Biochemist: The target is a bacterial DUF2442 domain-containing protein, with this sequence: MPKIKSVKPVDKRQLRVTFECGTEKLYDCSRLLTRPEFQLLKTPAFFNSVRVDPGGYGISWNDNVDISEYELWTNGKTVTAATSPGLSVSSSPIEF

The starting binder is an antibody Fv: VH: EVKLVESEGGLVQPGSSMKFSCTASGFSLSLRDMAWVRQVPGKGLEWVANIYYNGGKTDYLDSLKSRFIISRDNAKNILYLQMSSLKSEDTATYYCARARHKQGFHYWGQGTTLTVSS VL: DIVMTQSQKFMSTSVGDRVSVTCKASQNINKLLAWYQQKPGQSPKALIYSASNRLSGVPDRFTGSGSGTDFTLTINNVQSEDLAYFCQQAKSTPYTFGGGTKLEIK

A model of the two together, with the target as the first chain:
Amino acid sequence: MPKIKSVKPVDKRQLRVTFECGTEKLYDCSRLLTRPEFQLLKTPAFFNSVRVDPGGYGISWNDNVDISEYELWTNGKTVTAATSPGLSVSSSPIEF
Amino acid sequence: EVKLVESEGGLVQPGSSMKFSCTASGFSLSLRDMAWVRQVPGKGLEWVANIYYNGGKTDYLDSLKSRFIISRDNAKNILYLQMSSLKSEDTATYYCARARHKQGFHYWGQGTTLTVSS
Amino acid sequence: DIVMTQSQKFMSTSVGDRVSVTCKASQNINKLLAWYQQKPGQSPKALIYSASNRLSGVPDRFTGSGSGTDFTLTINNVQSEDLAYFCQQAKSTPYTFGGGTKLEIK
């Protein structure tokens, strides 16, 4: 599995994840909100506080609320060339 | 709060079988790797098995593979350890633990003691 | 298998002292090391992950350091109680623990 280089919150429920290999993925956290430990993500300040774990093996908001690099890689949607910085000036590239 | 509670331990004879359960609260097992770790009296800690959330893949201490089965029921939020052909060296306190990838075990249960003695 | 060695099984100390508990890995584990505390009759409690990162609620008198094969847990202002400290490599299965270091408080 590639390691995580960076994570950026996008809107209220999505994360843009950049892996060290250069691949970017969009991960929708909405499906997690039914789980008790993830309900805190409904609070915008908490959602936006996400950090990459030391070594790039996951992301976390606190010691109980975290997502592995495996989950982000496997269930994230790859950002296409149409969504690259040089081509993407609209919000359409983040849909799936 | 996160809480892990193992089922009651016991005293059994060699060759017996035993199954431990671990009830989790404060989080859902469905995105979590879980583990069993044991502590032999007077000795250190020994990792027993992991079960990964993705597809239920399992990993075991090699010496235990043929006798121990880790499993889970995500709907009930319960982790299991089925142990068969028990030996005196399996005498230990068994801990249910929540693993975090490449970071070890952040949450531990209270422990449950198995004694295997004739 | 990666062998974790805590060469001192017992360390005598006094309340208020500074002690260093060492842990050596048999091969490079980068920073993939955890530290645990265990009080008598209790389960292990995670203190440090990734060699130097404290979990929430762990006092800052606990400091982890090291990389590669040599790791140290430094405990400032030692408190009263006989406590055991264990290291664990988190790099690969089988996950392995050090044998533990027990502080004997005078």
């Amino acid at each position: 599995m590639p390691k995580i280089k960076s994570v950026k919150p996008v809107d209220k429920r999505q994360l843009r994840v950049t892996f060290e290999c250069g691949t970017e993925k969009l991960y929708d956290c909405s499906r997690l909100l039914t789980r008790p430990e993830f309900q805190l993500l409904k609070t915008p300040a908490f959602f936006n506080s996400v950090r990459v774990d030391p070594g790039g093996y996951g992301i976390s908001w606190n010691d109980n609320v975290d997502i592995s690099e495996y989950e982000l890689w496997t269930n994230g949607k790859t950002v296409t060339a149409a969504t690259s910085p040089g081509l993407s000036v609209s919000s359409s590239p983040i849909e799936f | 709060e996160v809480k892990l509670v193992e089922s009651e331990g016991g005293l059994v004879q060699p060759g017996s079988s035993m199954k431990f359960s671990c009830t989790a609260s404060g989080f859902s097992l469905s995105l979590r790797d879980m583990a069993w770790v044991r502590q032999v009296p007077g000795k250190g800690l020994e990792w027993v098995a992991n079960i990964y959330y993705n597809g239920g893949k399992t990993d075991y201490l090699d010496s235990l593979k043929s006798r121990f089965i880790i499993s889970r029921d995500n709907a009930k939020n319960i982790l299991y350890l089925q142990m068969s052909s028990l030996k005196s060296e399996d005498t230990a306190t068994y801990y249910c633990a929540r693993a975090r990838h490449k970071q070890g075990f952040h949450y531990w249960g209270q422990g449950t003691t198995l004694t295997v003695s004739s | 298998d990666i062998v974790m060695t805590q060469s001192q099984k017992f360390m005598s100390t006094s309340v208020g002292d500074r002690v260093s508990v060492t842990c050596k890995a048999s091969q490079n584990i980068n920073k993939l090391l955890a530290w645990y505390q265990q009080k008598p009759g209790q389960s292990p409690k995670a203190l440090i992950y990734s060699a130097s990162n404290r979990l929430s609620g762990v006092p800052d008198r606990f400091t982890g350091s090291g990389s590669g094969t040599d790791f140290t847990l430094t405990i400032n202002n030692v408190q009263s109680e006989d406590l055991a400290y264990f290291c664990q490599q988190a790099k690969s299965t089988p996950y392995t623990f050090g044998g533990g270091t027990k502080l004997e408080i005078k």

Where does it sit?

Structural biologist: On a largely acidic surface, including target E37, D53, D63, D66, E69 and E71, with a basic R35 and packing surfaces at P54, Y57 and Y70. Numbering is sequential along each chain, not by an antibody scheme. Every structure and binding outcome we discuss is computed rather than measured.

Biochemist: Heavy K102, in CDR-H3, rests against target Y57. Tell me whether K102A affects binding.

Structural biologist: It seems to: predicted binding weakens sharply. Alanine still touches target Y57, but heavy R32 loses its salt bridge to target E37 amid other shifts. Lysine's length or charge probably matters on this acidic surface.

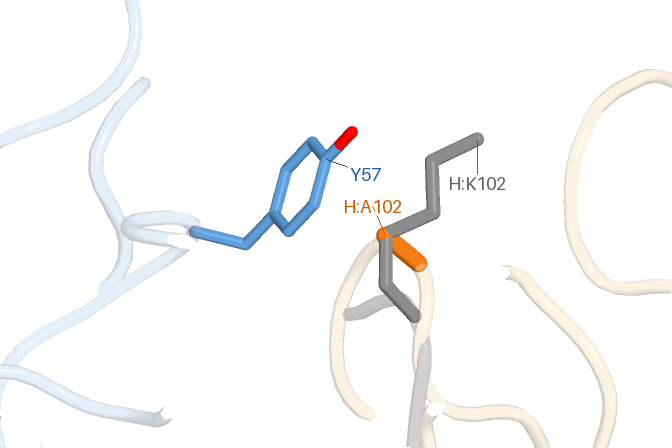
Heavy K102A beside target Y57, with the old side chain gray, the new one orange and target residues blue. Dashes in these pictures mark polar contacts in a single prediction; some don't hold up in repeat predictions, and the text doesn't count them.

Biochemist: Heavy Y53, in CDR-H2, lies against target Y70 and E71, hydrogen-bonding to the latter's side chain and backbone. Is Y53V worth pursuing?

Structural biologist: No, it is predicted to bind worse. Valine only grazes target S68 and Y70, and likely suffers from having neither tyrosine's reach nor a polar tip.

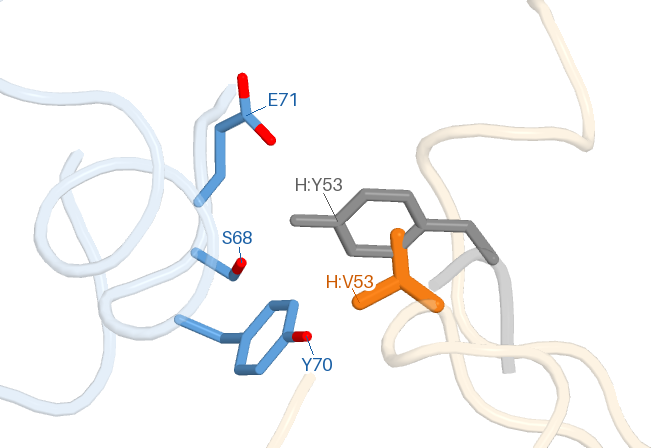
Heavy Y53V with target S68, Y70 and E71.

Biochemist: I need a binder at least as good as the parent, our best so far. Heavy F27, in CDR-H1, leans on target E37, and heavy Y53 on target Y70 and E71. Does F27A with Y53L clear that bar?

Structural biologist: No, the prediction falls far short. Alanine hardly reaches target E37 and N64, while leucine touches target E71 without the hydrogen bonds. Either loss could contribute.

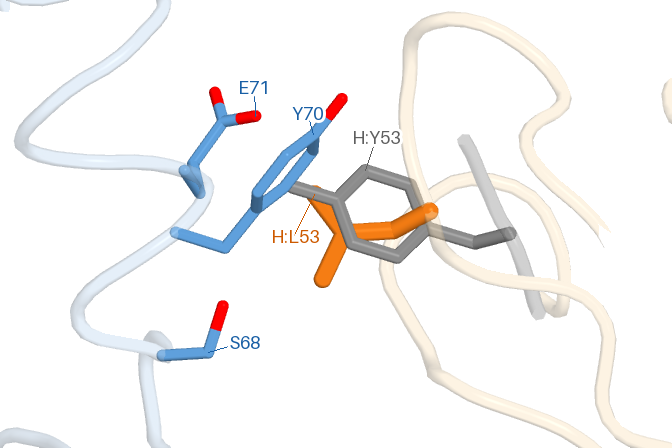
Heavy Y53L with target S68, Y70 and E71.

Biochemist: Is the interaction likely to be reinforced by heavy F27Y, adding a hydroxyl to the ring against target E37?

Structural biologist: No, it is predicted to be undermined. Tyrosine only brushes target E37 and N64. Heavy R32 loses its bonds to target D66, and heavy R98 its bond to the target N64 backbone, so the hydroxyl may unsettle its neighbours.

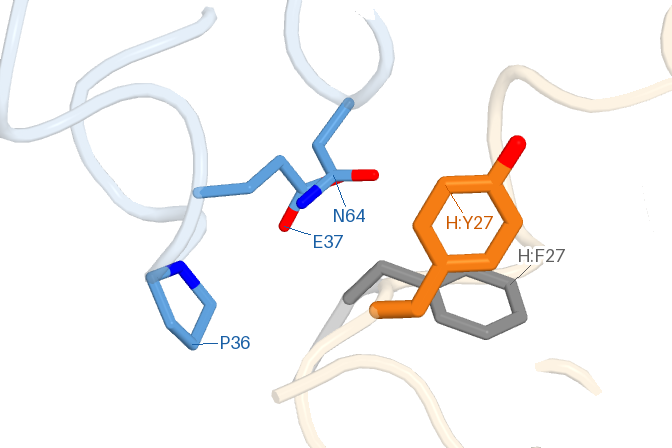
Heavy F27Y with target P36, E37 and N64.

Biochemist: Heavy R32, in CDR-H1, forms salt bridges with target E37 and D66 and bonds to the backbone of N64 and D66. Does R32I affect binding?

Structural biologist: Apparently so: expected binding is much weaker. The antibody cannot be placed reliably, so I can't describe new contacts. Isoleucine presumably fails to replace that charged network.

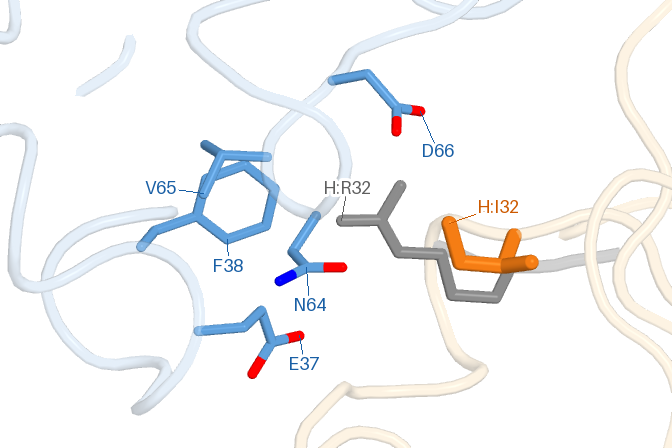
Heavy R32I with target E37, F38, N64, V65 and D66.

Biochemist: Heavy R98, in CDR-H3, hydrogen-bonds to target N64 and pairs with target D66. Is R98V worth taking further?

Structural biologist: No, modelled binding is far worse. Valine makes no lasting contact, and heavy R32 also loses bonds to target E37 and the D66 backbone. The two arginines seem to work together.

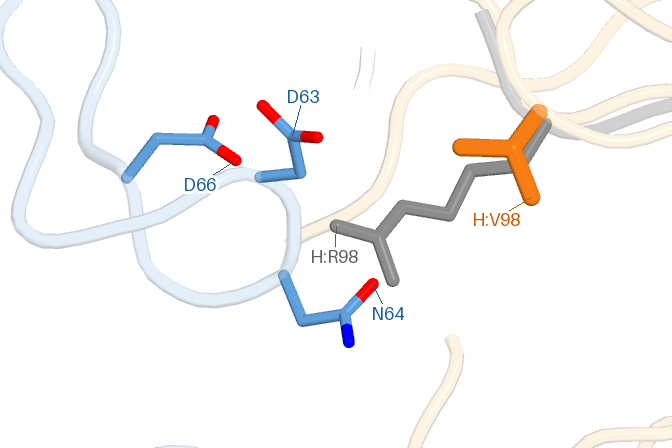
Heavy R98V with target D63, N64 and D66.

Biochemist: Heavy H106, in CDR-H3, only skims target D63. Does H106F at least match the parent, still our starting design?

Structural biologist: Yes, it is predicted to surpass it, and becomes the parent. Phenylalanine settles against target D63, and heavy R100 gains a bond to that residue's backbone, though light S56 loses a bond to D63. Heavy Q103 trades target D53 for the P54 backbone. The larger ring probably fills the space better.

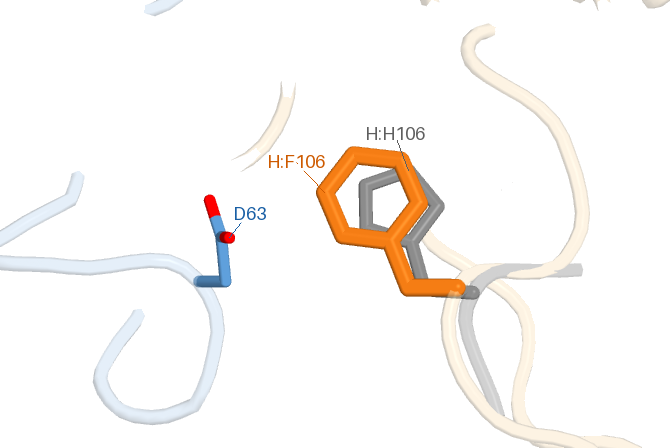
Heavy H106F with target D63.

Biochemist: In this parent, neighbouring heavy Y107 covers target D63 and N64 and bonds to the N64 backbone. Would Y107S reinforce the interaction?

Structural biologist: No, it is expected to weaken it. Serine holds no stable contact, and heavy R32 loses bonds to target E37, N64 and D66. Tyrosine's bulk may brace the surrounding network.

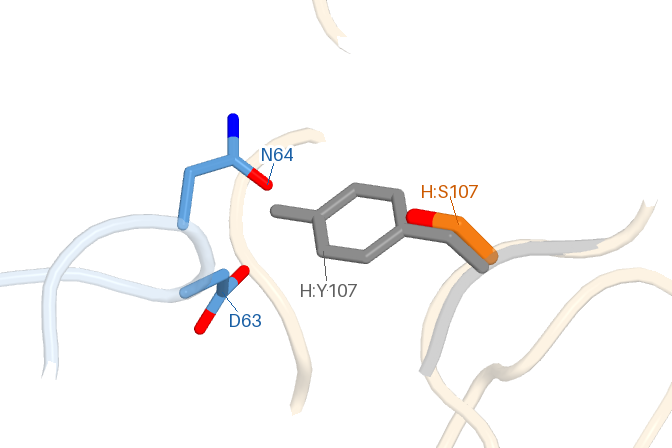
Heavy Y107S with target D63 and N64.

Biochemist: Heavy S30, in CDR-H1, hydrogen-bonds to target R35. Tell me whether S30D makes a difference.

Structural biologist: It seems to: predicted binding improves, and S30D joins H106F in the parent. The hydrogen bond becomes a salt bridge. An acid likely suits this position because it faces a basic spot on an otherwise acidic site.

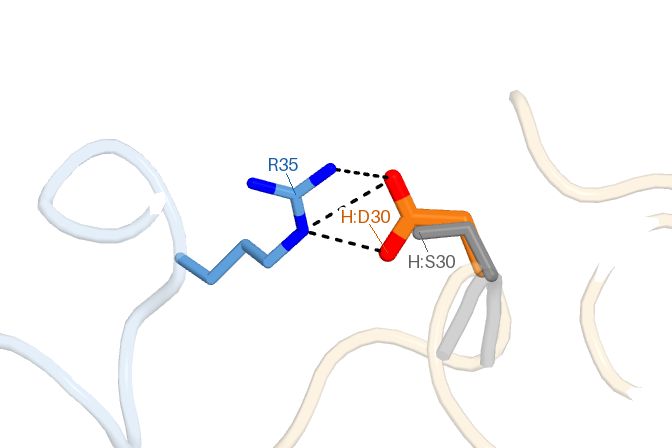
Heavy S30D with target R35.

Biochemist: Heavy F27 still leans on target E37. Is F27Y worth pursuing in this new parent?

Structural biologist: No, computed binding is again worse. This time tyrosine stays against target E37, and only heavy R98's packing against target N64 is lost. The contacts explain little, but both backgrounds favor phenylalanine.

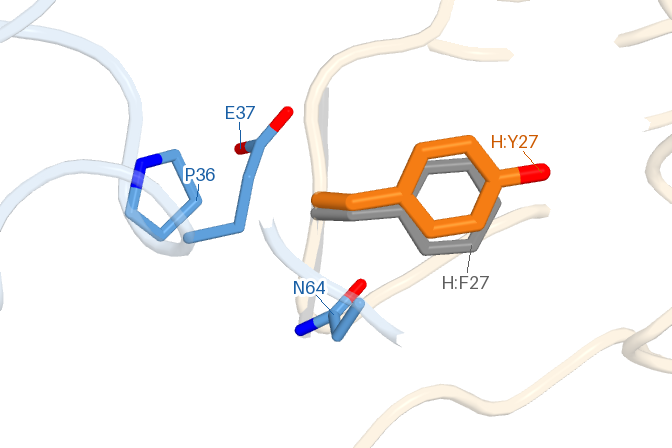
Heavy F27Y with target P36, E37 and N64.

Biochemist: Light Y49, a framework residue, sits against target P54. Does Y49E meet the parent's standard?

Structural biologist: No, it is predicted to fall far below it. Glutamate scarcely touches target P54, and heavy R100 and F106 stop packing against target D63. A ring suits proline's nonpolar face, whereas a carboxylate packs poorly and may be repelled by nearby target acids.

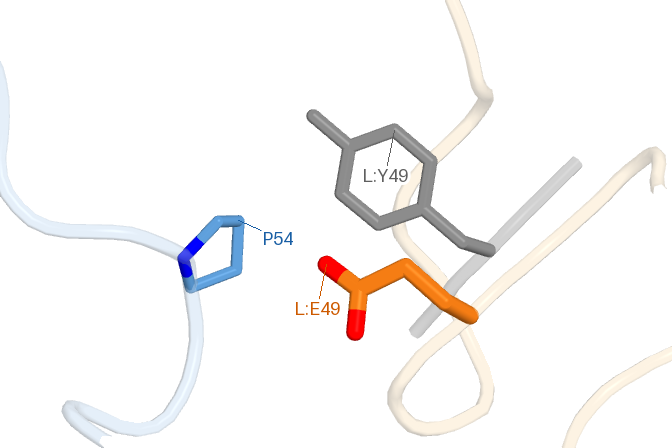
Light Y49E with target P54.

Biochemist: Light L55, in CDR-L2, contacts target D63. Is L55V likely to strengthen the interaction?

Structural biologist: No, the modelled interaction weakens. Valine barely reaches target D63. Heavy R100 lets go of target N62 and D63 and bonds to S60, and other new bonds to D63 apparently don't compensate. Leucine's extra length seems useful.

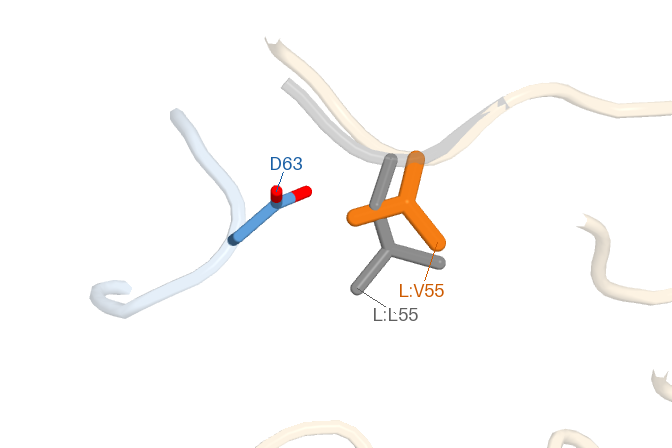
Light L55V with target D63.

Biochemist: Heavy Y53 now touches target Y70 and bonds to E71, while heavy H101, in CDR-H3, bonds to target E69. Do Y53E and H101K together affect binding?

Structural biologist: They seem to: computed binding improves, and both enter the parent. Glutamate hydrogen-bonds to target S68 and stays against Y70, despite the like charge of E71 nearby. Lysine lies along target S68 and E69, and heavy L31 and N54 gain packing. The added positive charge may offset the new acid, but neither change can be credited alone.

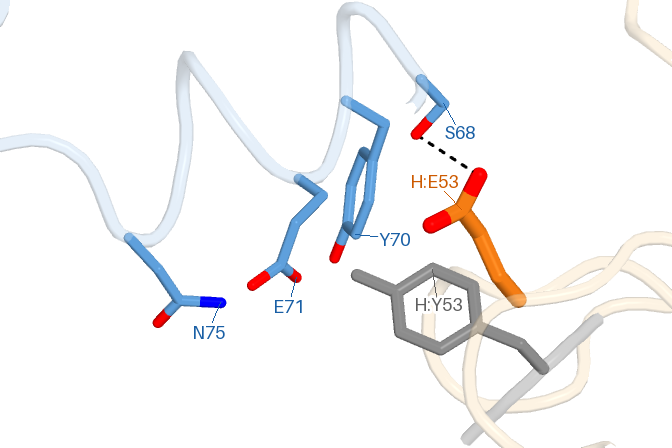
Heavy Y53E with target S68, Y70, E71 and N75.

Biochemist: Heavy L31, in CDR-H1, nestles among target R35, F38 and E71, and heavy K102 rests on target Y57. Is L31K with K102M worth pursuing?

Structural biologist: No, the pair is predicted to bind worse. Heavy K31 swaps that packing for a salt bridge to target E71, while methionine still meets target Y57. The cost could lie in the lost leucine packing, the lost charge at heavy 102, or both.

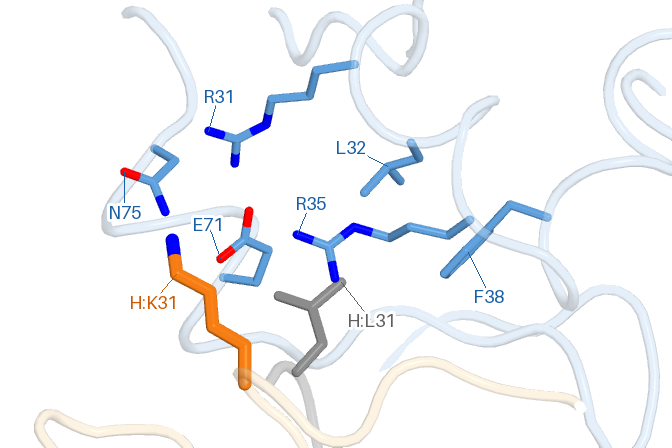
Heavy L31K with target residues including R35, F38 and E71.

Biochemist: Heavy R100, in CDR-H3, bridges target D53 and D66 and bonds to the backbone of N62 and D63. Heavy F27 touches target E37. Does F27L with R100Q clear the parent's bar?

Structural biologist: No, the prediction misses by a wide margin. Glutamine only grazes target D53, S60 and D66, and leucine E37 and N64. Heavy R32 and R98 lose bonds too, though heavy G26 and S28 gain some. Removing the charge is plausibly costly, but this variant doesn't separate the changes.

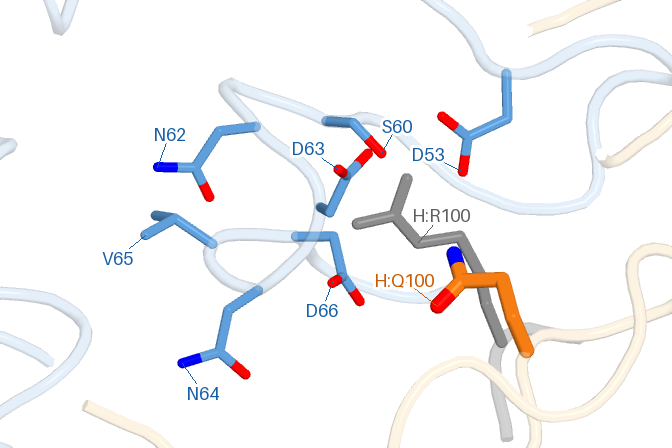
Heavy R100Q with target residues including D53, S60, D63 and D66.

Biochemist: Heavy F106 presses on target D63, and light S56, in CDR-L2, bonds to it through its own backbone. Would heavy F106R with light S56R reinforce the interaction?

Structural biologist: No, they are expected to undermine it. Light R56 keeps the backbone bond and heavy R106 bonds to the target D63 backbone, but heavy R100 loses its hold on target N62 and D63. Extra arginines may disturb the one already well placed, though their separate effects are unknown.

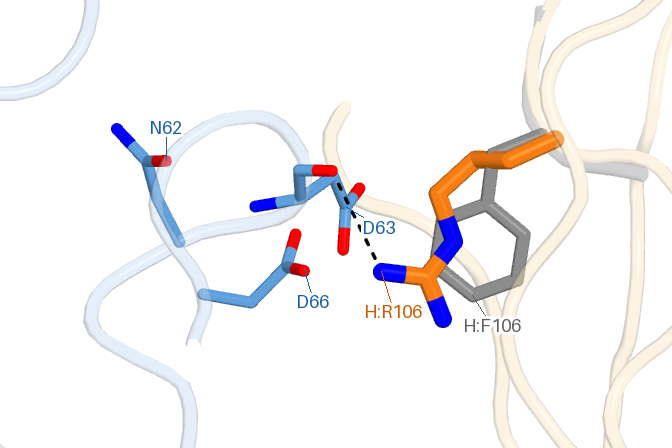
Heavy F106R with target N62, D63 and D66.

Biochemist: Heavy E53 bonds to target S68 and touches Y70, close to E71. Light S50, in CDR-L2, meets target P54. Tell me whether heavy E53V with light S50K alters binding.

Structural biologist: It seems to: predicted binding drops steeply. Valine still touches target Y70 and lysine P54, but the S68 bond is gone, as is heavy R100's salt bridge to target D53. Valine again removes a polar contact, although the lysine may share the blame.

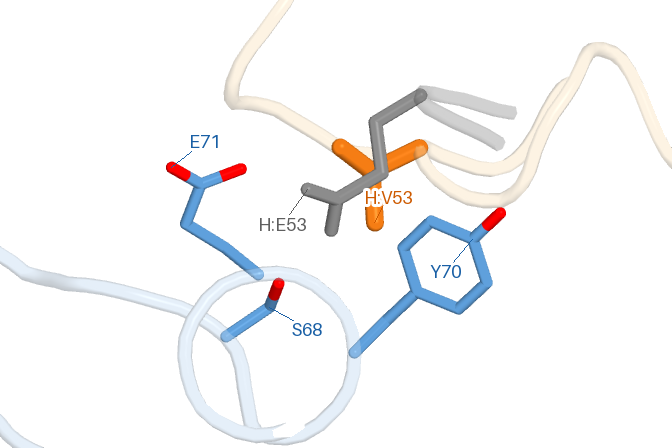
Heavy E53V with target S68, Y70 and E71.

Biochemist: Heavy S28, in CDR-H1, touches target R35 and uses its backbone to bond to target E37. Light Y49 sits on target P54. Is heavy S28Q with light Y49L worth pursuing?

Structural biologist: No, modelled binding is worse. Glutamine keeps those contacts, adding a hydrogen bond to target R35 and packing against P36, but leucine finds no steady partner. Losing the ring against target P54 may outweigh the gains, though neither change appears alone.

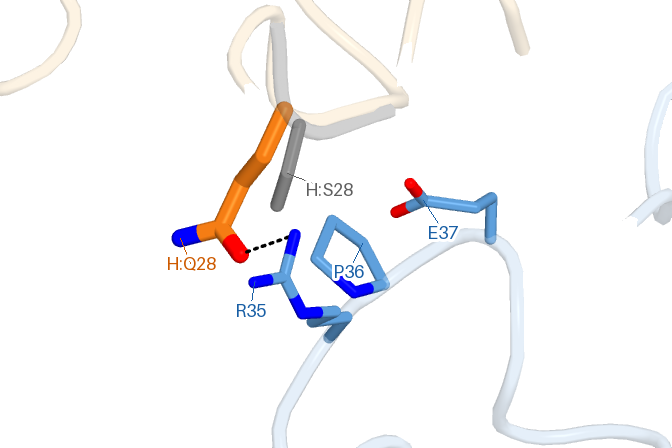
Heavy S28Q with target R35, P36 and E37.

Biochemist: Which design comes out best overall?

Structural biologist: The one carrying heavy S30D, Y53E, H101K and H106F, with the light chain unchanged. It is predicted to bind far better than the start, with a confidently modelled interface. Its sequence is: VH: EVKLVESEGGLVQPGSSMKFSCTASGFSLDLRDMAWVRQVPGKGLEWVANIYENGGKTDYLDSLKSRFIISRDNAKNILYLQMSSLKSEDTATYYCARARKKQGFFYWGQGTTLTVSS VL: DIVMTQSQKFMSTSVGDRVSVTCKASQNINKLLAWYQQKPGQSPKALIYSASNRLSGVPDRFTGSGSGTDFTLTINNVQSEDLAYFCQQAKSTPYTFGGGTKLEIK

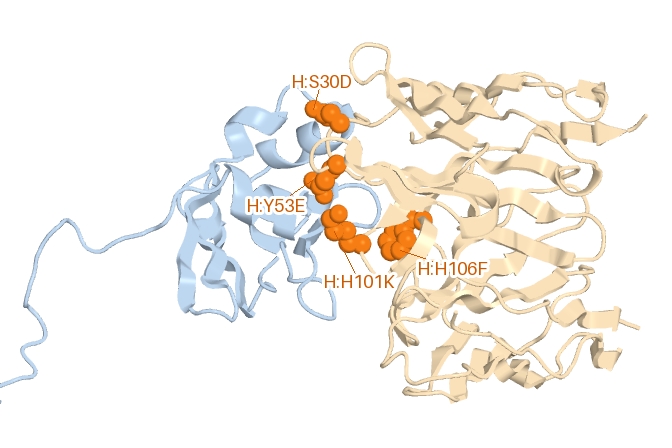
The final complex, with the target pale blue, the binder pale orange and side chains that differ from the start as orange spheres.

Biochemist: So what does this target want from a binder?

Structural biologist: The predictions favor a core of arginines at heavy 32, 98 and probably 100, meeting target E37, D53, D66 and the backbone from N62 to N64. Around it they favor substantial side chains: heavy F27 against target E37, heavy K102 against target Y57, light Y49 against target P54, and heavy F106, heavy Y107 and light L55 around target D63. They also favor aspartate at heavy 30, facing target R35. Support for heavy E53 with K101, and for keeping heavy L31, comes only from paired changes.

They disfavor trimming those packing residues, removing the core charges, adding a hydroxyl at heavy 27, or placing valine at heavy 53 or an acid at light 49. Nor do they reward positive charge everywhere on this acidic site: a charge seems to help where it has a partner and leaves the surrounding contacts intact.